Researcher: A tryptophan beside the metal-binding cysteines marks this site on rubredoxin, from Pseudomonadota. The target sequence is: MAGADLSNGFEGFEGSYLGNRDVLRPGSRLECKICWWVYDPALGDPQWQIAPGTPFADLPAHWRCPNCDCESDQFLLLPAEES

The starting design, a helical minibinder of 94 residues, is: SLFGMLARKVAREFRDMKRDTLELVPRLRRELKRQGYSSKYIMDVITAIMHPKRERVMRMIERARTPRDLRAVVREIRRARRNMEREVDAVLAQ

Predicted starting complex, target first:
Amino acid sequence: MAGADLSNGFEGFEGSYLGNRDVLRPGSRLECKICWWVYDPALGDPQWQIAPGTPFADLPAHWRCPNCDCESDQFLLLPAEES
Amino acid sequence: SLFGMLARKVAREFRDMKRDTLELVPRLRRELKRQGYSSKYIMDVITAIMHPKRERVMRMIERARTPRDLRAVVREIRRARRNMEREVDAVLAQ
């Protein structure tokens, strides 16, 4: 469905996460709102030596986007992928 | 359908825009660091170039309902991609 692909994938702005840990699941993917880099727990973050399988909520408090160096509160929750 | 075809085109252009950003930002960051700019300045520059373009495209996609809307989204993505490259180049030429 074209509308679902377009609207849900693009809804994540300021209010999606912004420090609200209650919306996070271990597999949640999050996108930097500035440079669009995606944190995917399945991949982790090799630059920060974050192992695959690490939930976003478990990232170090000082972790920053490896692409643009923004703080983690600048990340937006991506919707769950359809199977 | 025409809507479906254009939606796939939007998805392709959007994916390309994301790829452009992922390539341009590290280059800009690396070069500005090499030139001695502070981390705060570098972040402000990246944000000013990238964030408004991302927000505009996202709003247009969210509001799109018709094929005409989707064509406008494609045009805006292409404009954003050109402007991101131009603005990065302009900053690095200072």
């Amino acid at each position: 469905m074209a509308g679902a692909d377009l609207s849900n994938g693009f809804e994540g702005f300021e209010g999606s996460y912004l420090g609200n840990r209650d919306v996070l699941r271990p597999g949640s993917r999050l996108e930097c709102k500035i440079c669009w880099w995606v944190y995917d727990p399945a991949l982790g973050d090799p630059q920060w030596q974050i192992a695959p399988g690490t939930p976003f909520a478990d990232l170090p408090a000082h972790w920053r986007c490896p692409n643009c160096d923004c703080e983690s509160d600048q990340f937006l929750l991506l919707p769950a992928e359809e199977s | 359908s025409l809507f479906g075809m254009l939606a796939r085109k939007v998805a392709r252009e959007f994916r390309d825009m994301k790829r452009d950003t992922l390539e341009l930002v590290p280059r800009l960051r690396r070069e500005l660091k090499r030139q001695g700019y502070s981390s705060k300045y570098i972040m402000d520059v990246i944000t000013a170039i990238m964030h408004p373009k991302r927000e505009r495209v996202m709003r247009m996609i969210e509001r799109a309902r018709t094929p005409r809307d989707l064509r406008a989204v494609v045009r805006e993505i292409r404009r954003a991609r050109r402007n991101m490259e131009r603005e990065v180049d302009a900053v690095l030429a200072q």

Modeller: All structures and binding changes here are computed, not measured in a lab. Each design is compared with the reference, meaning the best one so far.

Researcher: Is binding preserved, improved or reduced following Met17→Leu/His51→Leu, in the binder's first and second helices?

Modeller: Improved, in the prediction, so this becomes the reference. Leu17 only grazes target Trp36, which methionine rested against, while Leu51 keeps histidine's contact with target Lys33. Binder Thr21 gains Trp36, and some contacts with target Leu6 and Phe10 go. Leucine may suit lysine's hydrocarbon stem, but neither mutation can be credited alone.

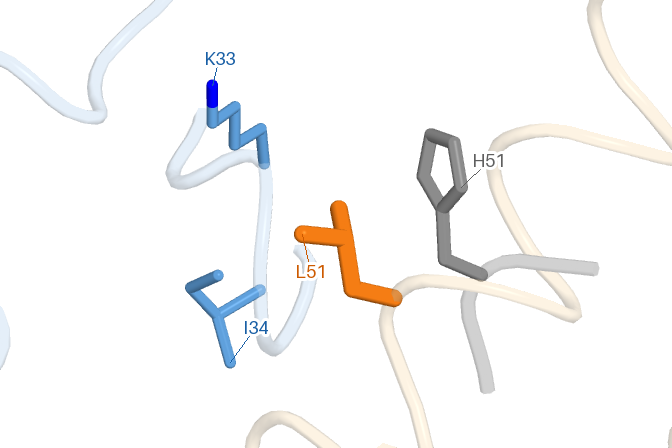
His51→Leu, with the old side chain gray, the new one orange, and target Lys33 and Ile34 blue. In every panel, a dashed line is a polar contact in that particular model; some don't hold up in repeat predictions, and the text doesn't count them.

Researcher: Pick the word for binding with Leu22→Tyr, in the first helix: stronger or weaker?

Modeller: Weaker, as modelled. Either residue lies against target Trp37. Binder Thr21 trades packing on target Cys35 for a hydrogen bond to its backbone, and binder Arg29 loses its salt bridge to target Asp69. Accommodating the rigid ring may unsettle these neighbours.

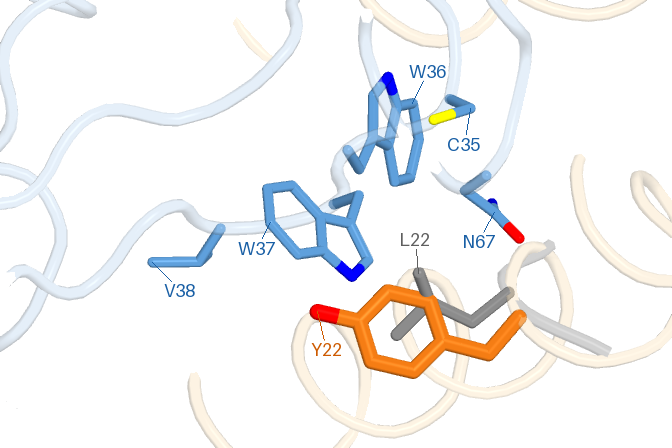
Leu22→Tyr with target Cys35, Trp36, Trp37 and Asn67.

Researcher: Does Arg54→Tyr, in the second helix, strengthen the binder's hold?

Modeller: No, predicted binding gets far weaker. Arginine forms a salt bridge with target Glu31, hydrogen-bonds to the Lys33 backbone and lies against Lys33 and Trp36. Tyrosine lacks the positive charge, which may be why no reliable pose emerges.

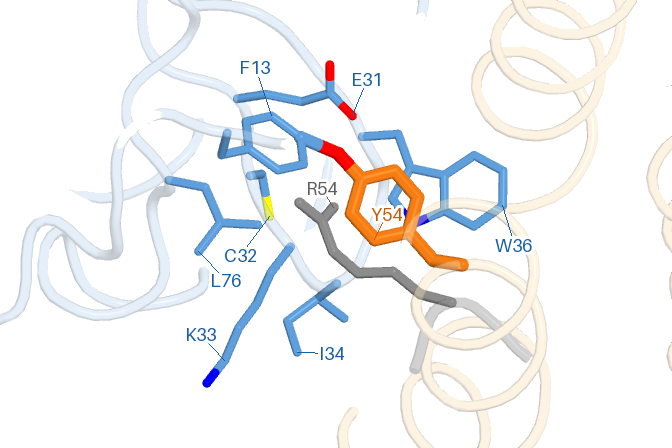
Arg54→Tyr with target Glu31, Lys33 and Trp36.

Researcher: Would Val25→Glu/Pro26→Glu, in the first helix, tighten the grip?

Modeller: No, the modelled grip weakens greatly, and the binder cannot be placed with confidence. In the reference, Val25 covers target Cys35 and Cys68, and Pro26 meets Asn67. Negative charges probably sit poorly against the cysteine loops, though the two mutations aren't separated.

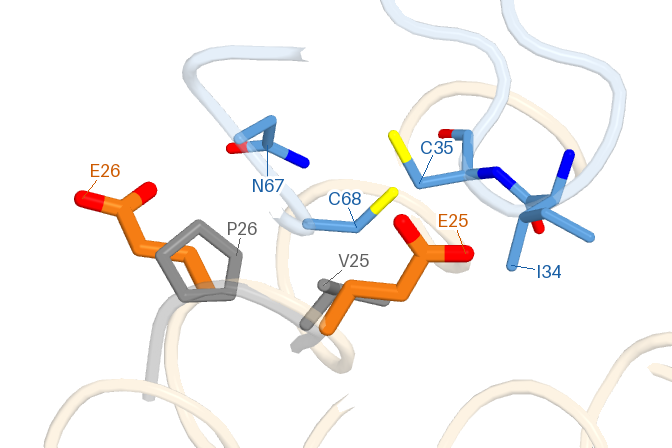
Val25→Glu/Pro26→Glu laid onto the reference pose, with target Cys35, Asn67 and Cys68.

Researcher: Is binding preserved, improved or reduced after Ala7→Lys, early in the first helix?

Modeller: Preserved, by prediction, and the reference stays. Alanine just brushes target Phe10, and lysine finds no lasting partner.

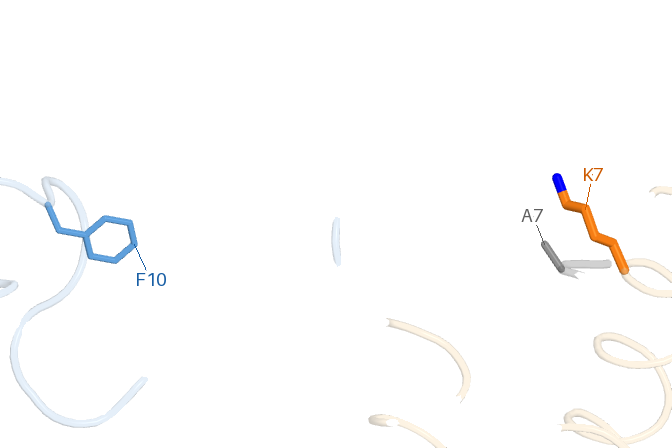
Ala7→Lys with target Phe10.

Researcher: Stronger or weaker with Phe14→Tyr, further along that helix?

Modeller: Neither; computed binding is about equal. Tyrosine keeps the ring's contact with target Trp36, adds a hydrogen bond to it and reaches Phe10. Those additions bring no evident benefit, so the mutation isn't kept.

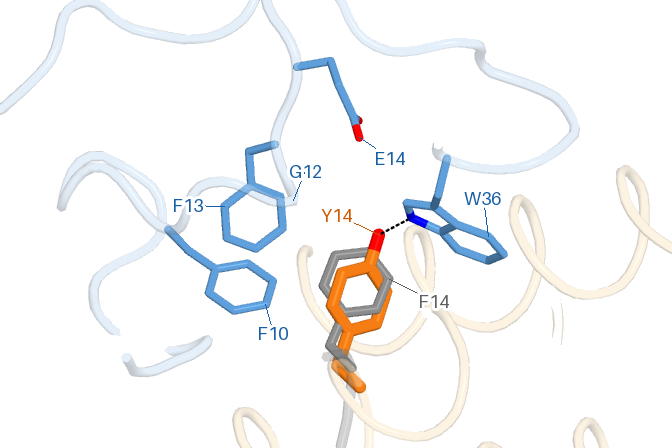
Phe14→Tyr with target Phe10 and Trp36.

Researcher: Does Glu62→Arg, in the second helix, strengthen the hold?

Modeller: No, predicted binding stays roughly where it is. Neither side chain steadily engages the target. Binder Arg29 loses its salt bridge to target Asp69, which suggests that bridge is dispensable.

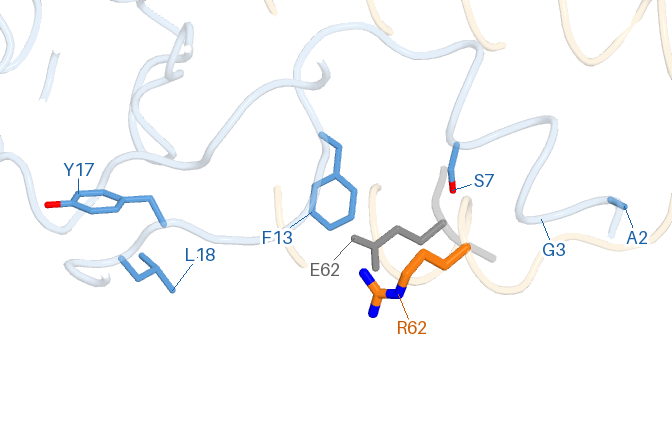
Glu62→Arg with target Ser7, Phe13 and Tyr17.

Researcher: Would Thr47→Leu/Arg54→Tyr, both in the second helix, strengthen the grip?

Modeller: No, the expected grip is far weaker, with no dependable pose. Thr47 only skims target Ile34 in the reference. Tyrosine at 54 again removes the charge facing target Glu31 and is very damaging alone, so leucine's effect can't be read.

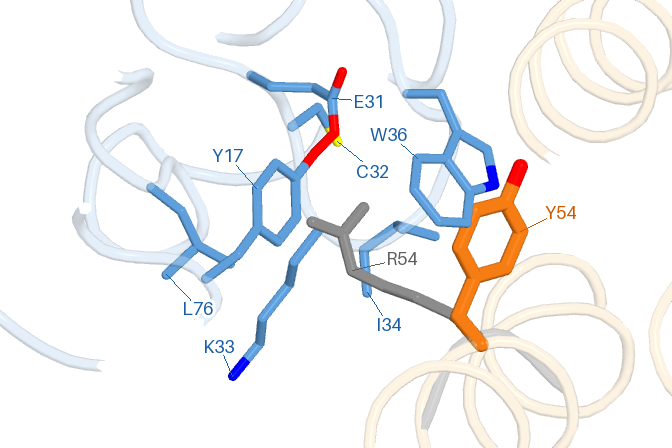
Arg54→Tyr, from the double mutant laid onto the reference pose, with target Glu31, Lys33 and Trp36.

Researcher: Does Pro26→Tyr, in the first helix, preserve, improve or reduce binding?

Modeller: It reduces predicted binding. Proline sits against target Asn67, which tyrosine hardly meets. New contacts elsewhere, including binder Val25 with Asn67, don't compensate. The compact ring seems to fit this loop better.

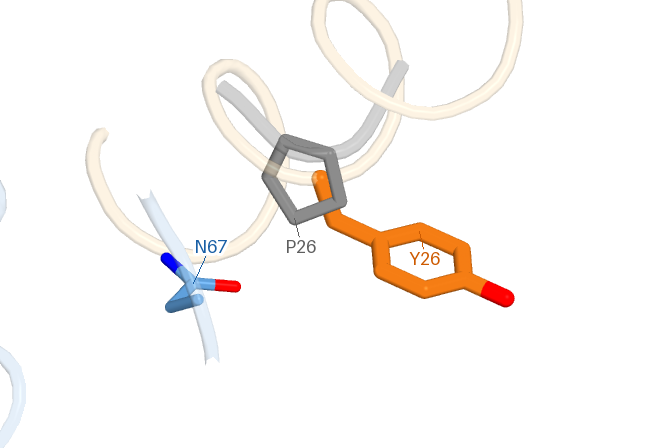
Pro26→Tyr with target Asn67.

Researcher: Which word fits binding with Arg54→Phe: stronger or weaker?

Modeller: Far weaker, as modelled, and the binder's placement is uncertain. Phenylalanine can supply neither the salt bridge to target Glu31 nor the hydrogen bond to the Lys33 backbone. A hydrophobic ring is apparently no substitute, even next to Trp36.

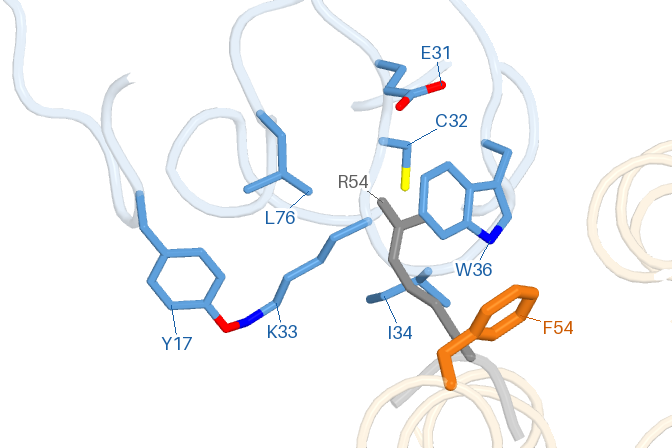
Arg54→Phe with target Glu31, Lys33 and Trp36.

Researcher: Does Met43→Val/Arg54→Tyr, in the second helix, strengthen the hold?

Modeller: No, computed binding falls sharply, leaving no trustworthy pose. In the reference, Met43 touches target Ile34, Cys68 and Cys70. Losing the arginine could account for the whole drop, so this says little about valine.

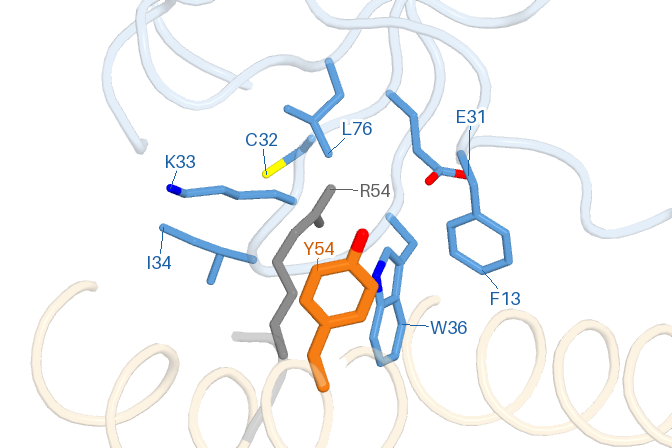
Arg54→Tyr in the double mutant, with target Glu31, Lys33 and Trp36.

Researcher: Would Met43→Leu alone strengthen the grip?

Modeller: Yes, it strengthens predicted binding and joins the reference. Leucine gives up target Ile34 but keeps Cys68 and Cys70. The pose shifts, bringing binder Val25 against target Asn67 and binder Ile46 against Cys68. The shorter, branched side chain may help the binder settle onto this loop.

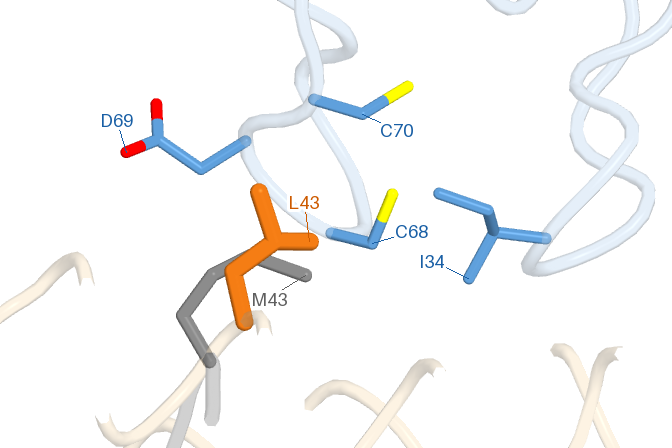
Met43→Leu with target Ile34, Cys68 and Cys70.

Researcher: Is binding preserved, improved or reduced following Phe14→Leu?

Modeller: Improved, in the prediction, and this is the new reference. Leucine still rests on target Trp36. Binder Arg29 and Arg54 gain hydrogen bonds to the target backbone at Asn67 and Cys32 respectively, and binder Met50 meets target Ile34. Binder Val25 and Ile46 ease away from target Cys35 and Cys68. A smaller hydrophobic residue may allow better seating than either aromatic ring.

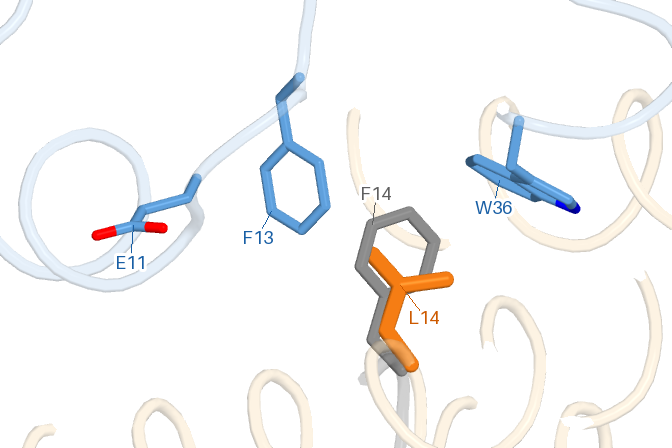
Phe14→Leu, with the old binder laid onto the new pose, beside target Phe13 and Trp36.

Researcher: Stronger or weaker for Ile46→Lys/Thr47→Phe, in the second helix?

Modeller: Much weaker, by prediction. Both original residues touch the target only lightly. Lys46 now hydrogen-bonds to the backbone of target Cys68, and Phe47 presses on Ile34. But the pose moves, binder Leu43 leaves Cys68, and binder Val25 leaves Asn67. Added bulk or charge may displace better contacts; neither mutation can be singled out.

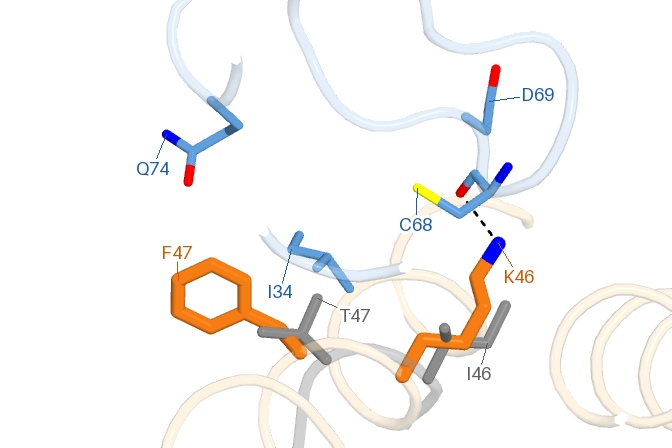
Ile46→Lys/Thr47→Phe with target Ile34 and Cys68.

Researcher: Does Ile61→Tyr, late in the second helix, strengthen the hold?

Modeller: No, modelled binding is about the same. Isoleucine leans on target Phe10, while tyrosine makes no consistent contact, so that interaction seems to matter little.

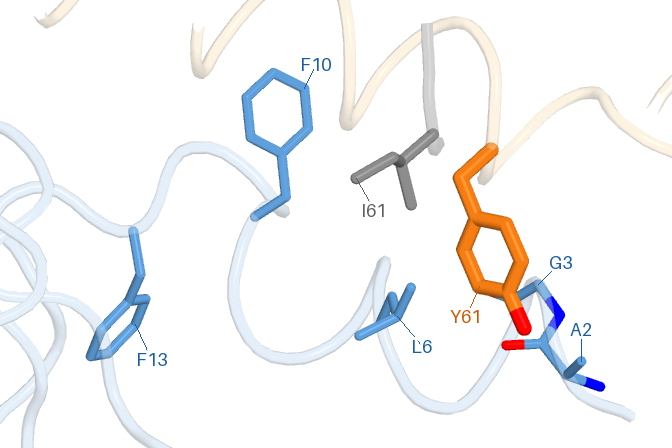
Ile61→Tyr with target Leu6, Phe10 and Phe13.

Researcher: Would Leu22→Arg tighten the grip?

Modeller: No, expected binding stays roughly level. Arginine keeps leucine's contact with target Trp37 and adds hydrogen bonds involving Trp36 and Asn67, while binder Arg54 loses its bond to target Cys32. A flexible chain may fit here more easily than tyrosine's ring.

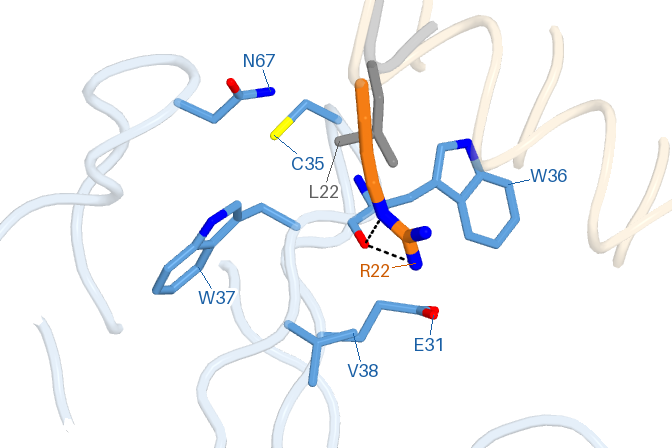
Leu22→Arg with target Trp36, Trp37 and Asn67.

Researcher: Is binding preserved, improved or reduced with Arg54→Lys?

Modeller: Preserved, as computed, and the reference keeps arginine. Lysine retains the salt bridge to target Glu31 and the packing against Lys33 and Trp36, and bonds to the Cys32 and Lys33 backbone. Binder Lys18 loses its own bridge to Glu31. Set against the aromatic replacements, this suggests the position needs a long, positive side chain.

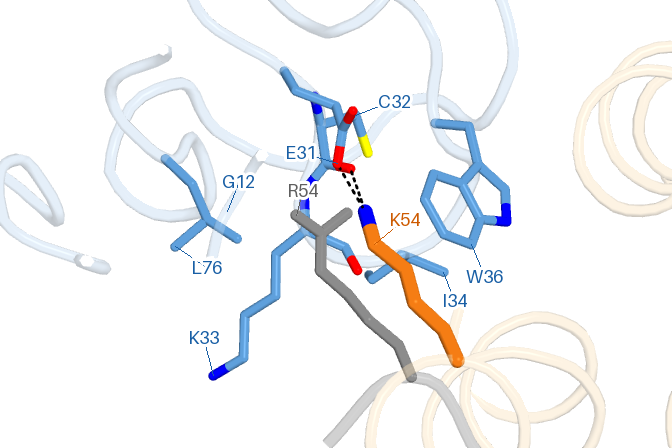
Arg54→Lys with target Glu31, Cys32, Lys33 and Trp36.

Researcher: Stronger or weaker with Phe3→Tyr/Leu70→Met, in the first and third helices?

Modeller: Neither; predicted binding is about equal. Both original residues touch target Leu6 and neither replacement holds a contact, so this edge of the site appears to contribute little.

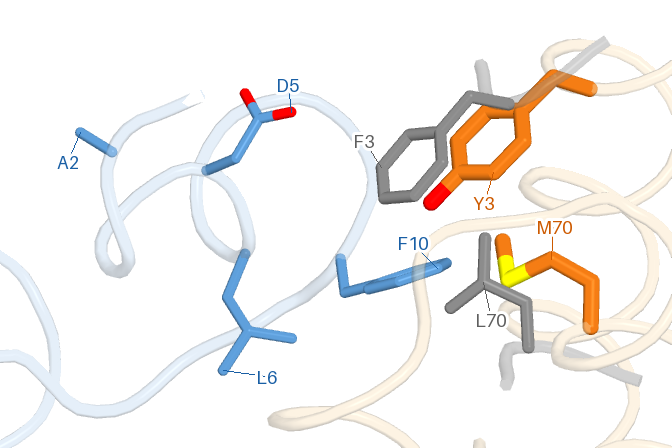
Phe3→Tyr/Leu70→Met with target Leu6 and Phe10.

Researcher: Which design comes out best overall?

Modeller: The one carrying Phe14→Leu/Met17→Leu/Met43→Leu/His51→Leu, with a confidently modelled interface and far better predicted binding than the start. Its sequence is: SLFGMLARKVARELRDLKRDTLELVPRLRRELKRQGYSSKYILDVITAIMLPKRERVMRMIERARTPRDLRAVVREIRRARRNMEREVDAVLAQ

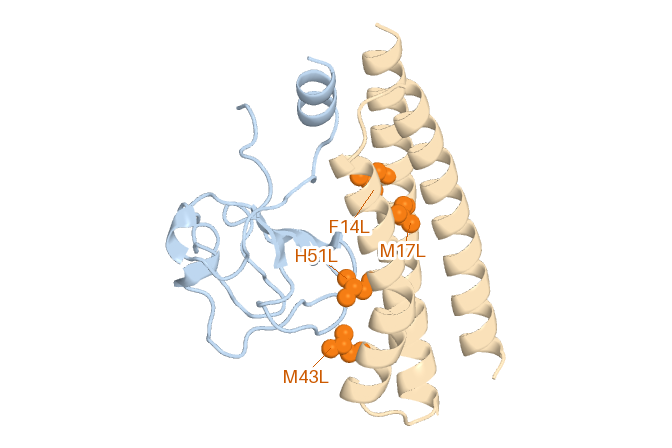
The whole final complex, with the target pale blue, the binder pale orange and the side chains that differ from the start as orange spheres.

Researcher: What does this target want from a binder?

Modeller: Most clearly, the predictions favor arginine or lysine at binder position 54, pairing with target Glu31 and bonding to the nearby backbone. Around target Trp36 they favor leucine over an aromatic at binder position 14, supported by Lys18 and Thr21, with leucine or arginine at 22 against target Trp37. The cysteine loops appear to suit compact, nonpolar binder residues, namely Val25, Pro26 and Leu43, with Arg29 bonding to the loop backbone.

They argue against aromatics at binder position 54, tyrosine at 22 or 26, paired glutamates at 25 and 26, and lysine with phenylalanine at 46 and 47. Contacts with target Leu6 and Phe10 seem much easier to give up.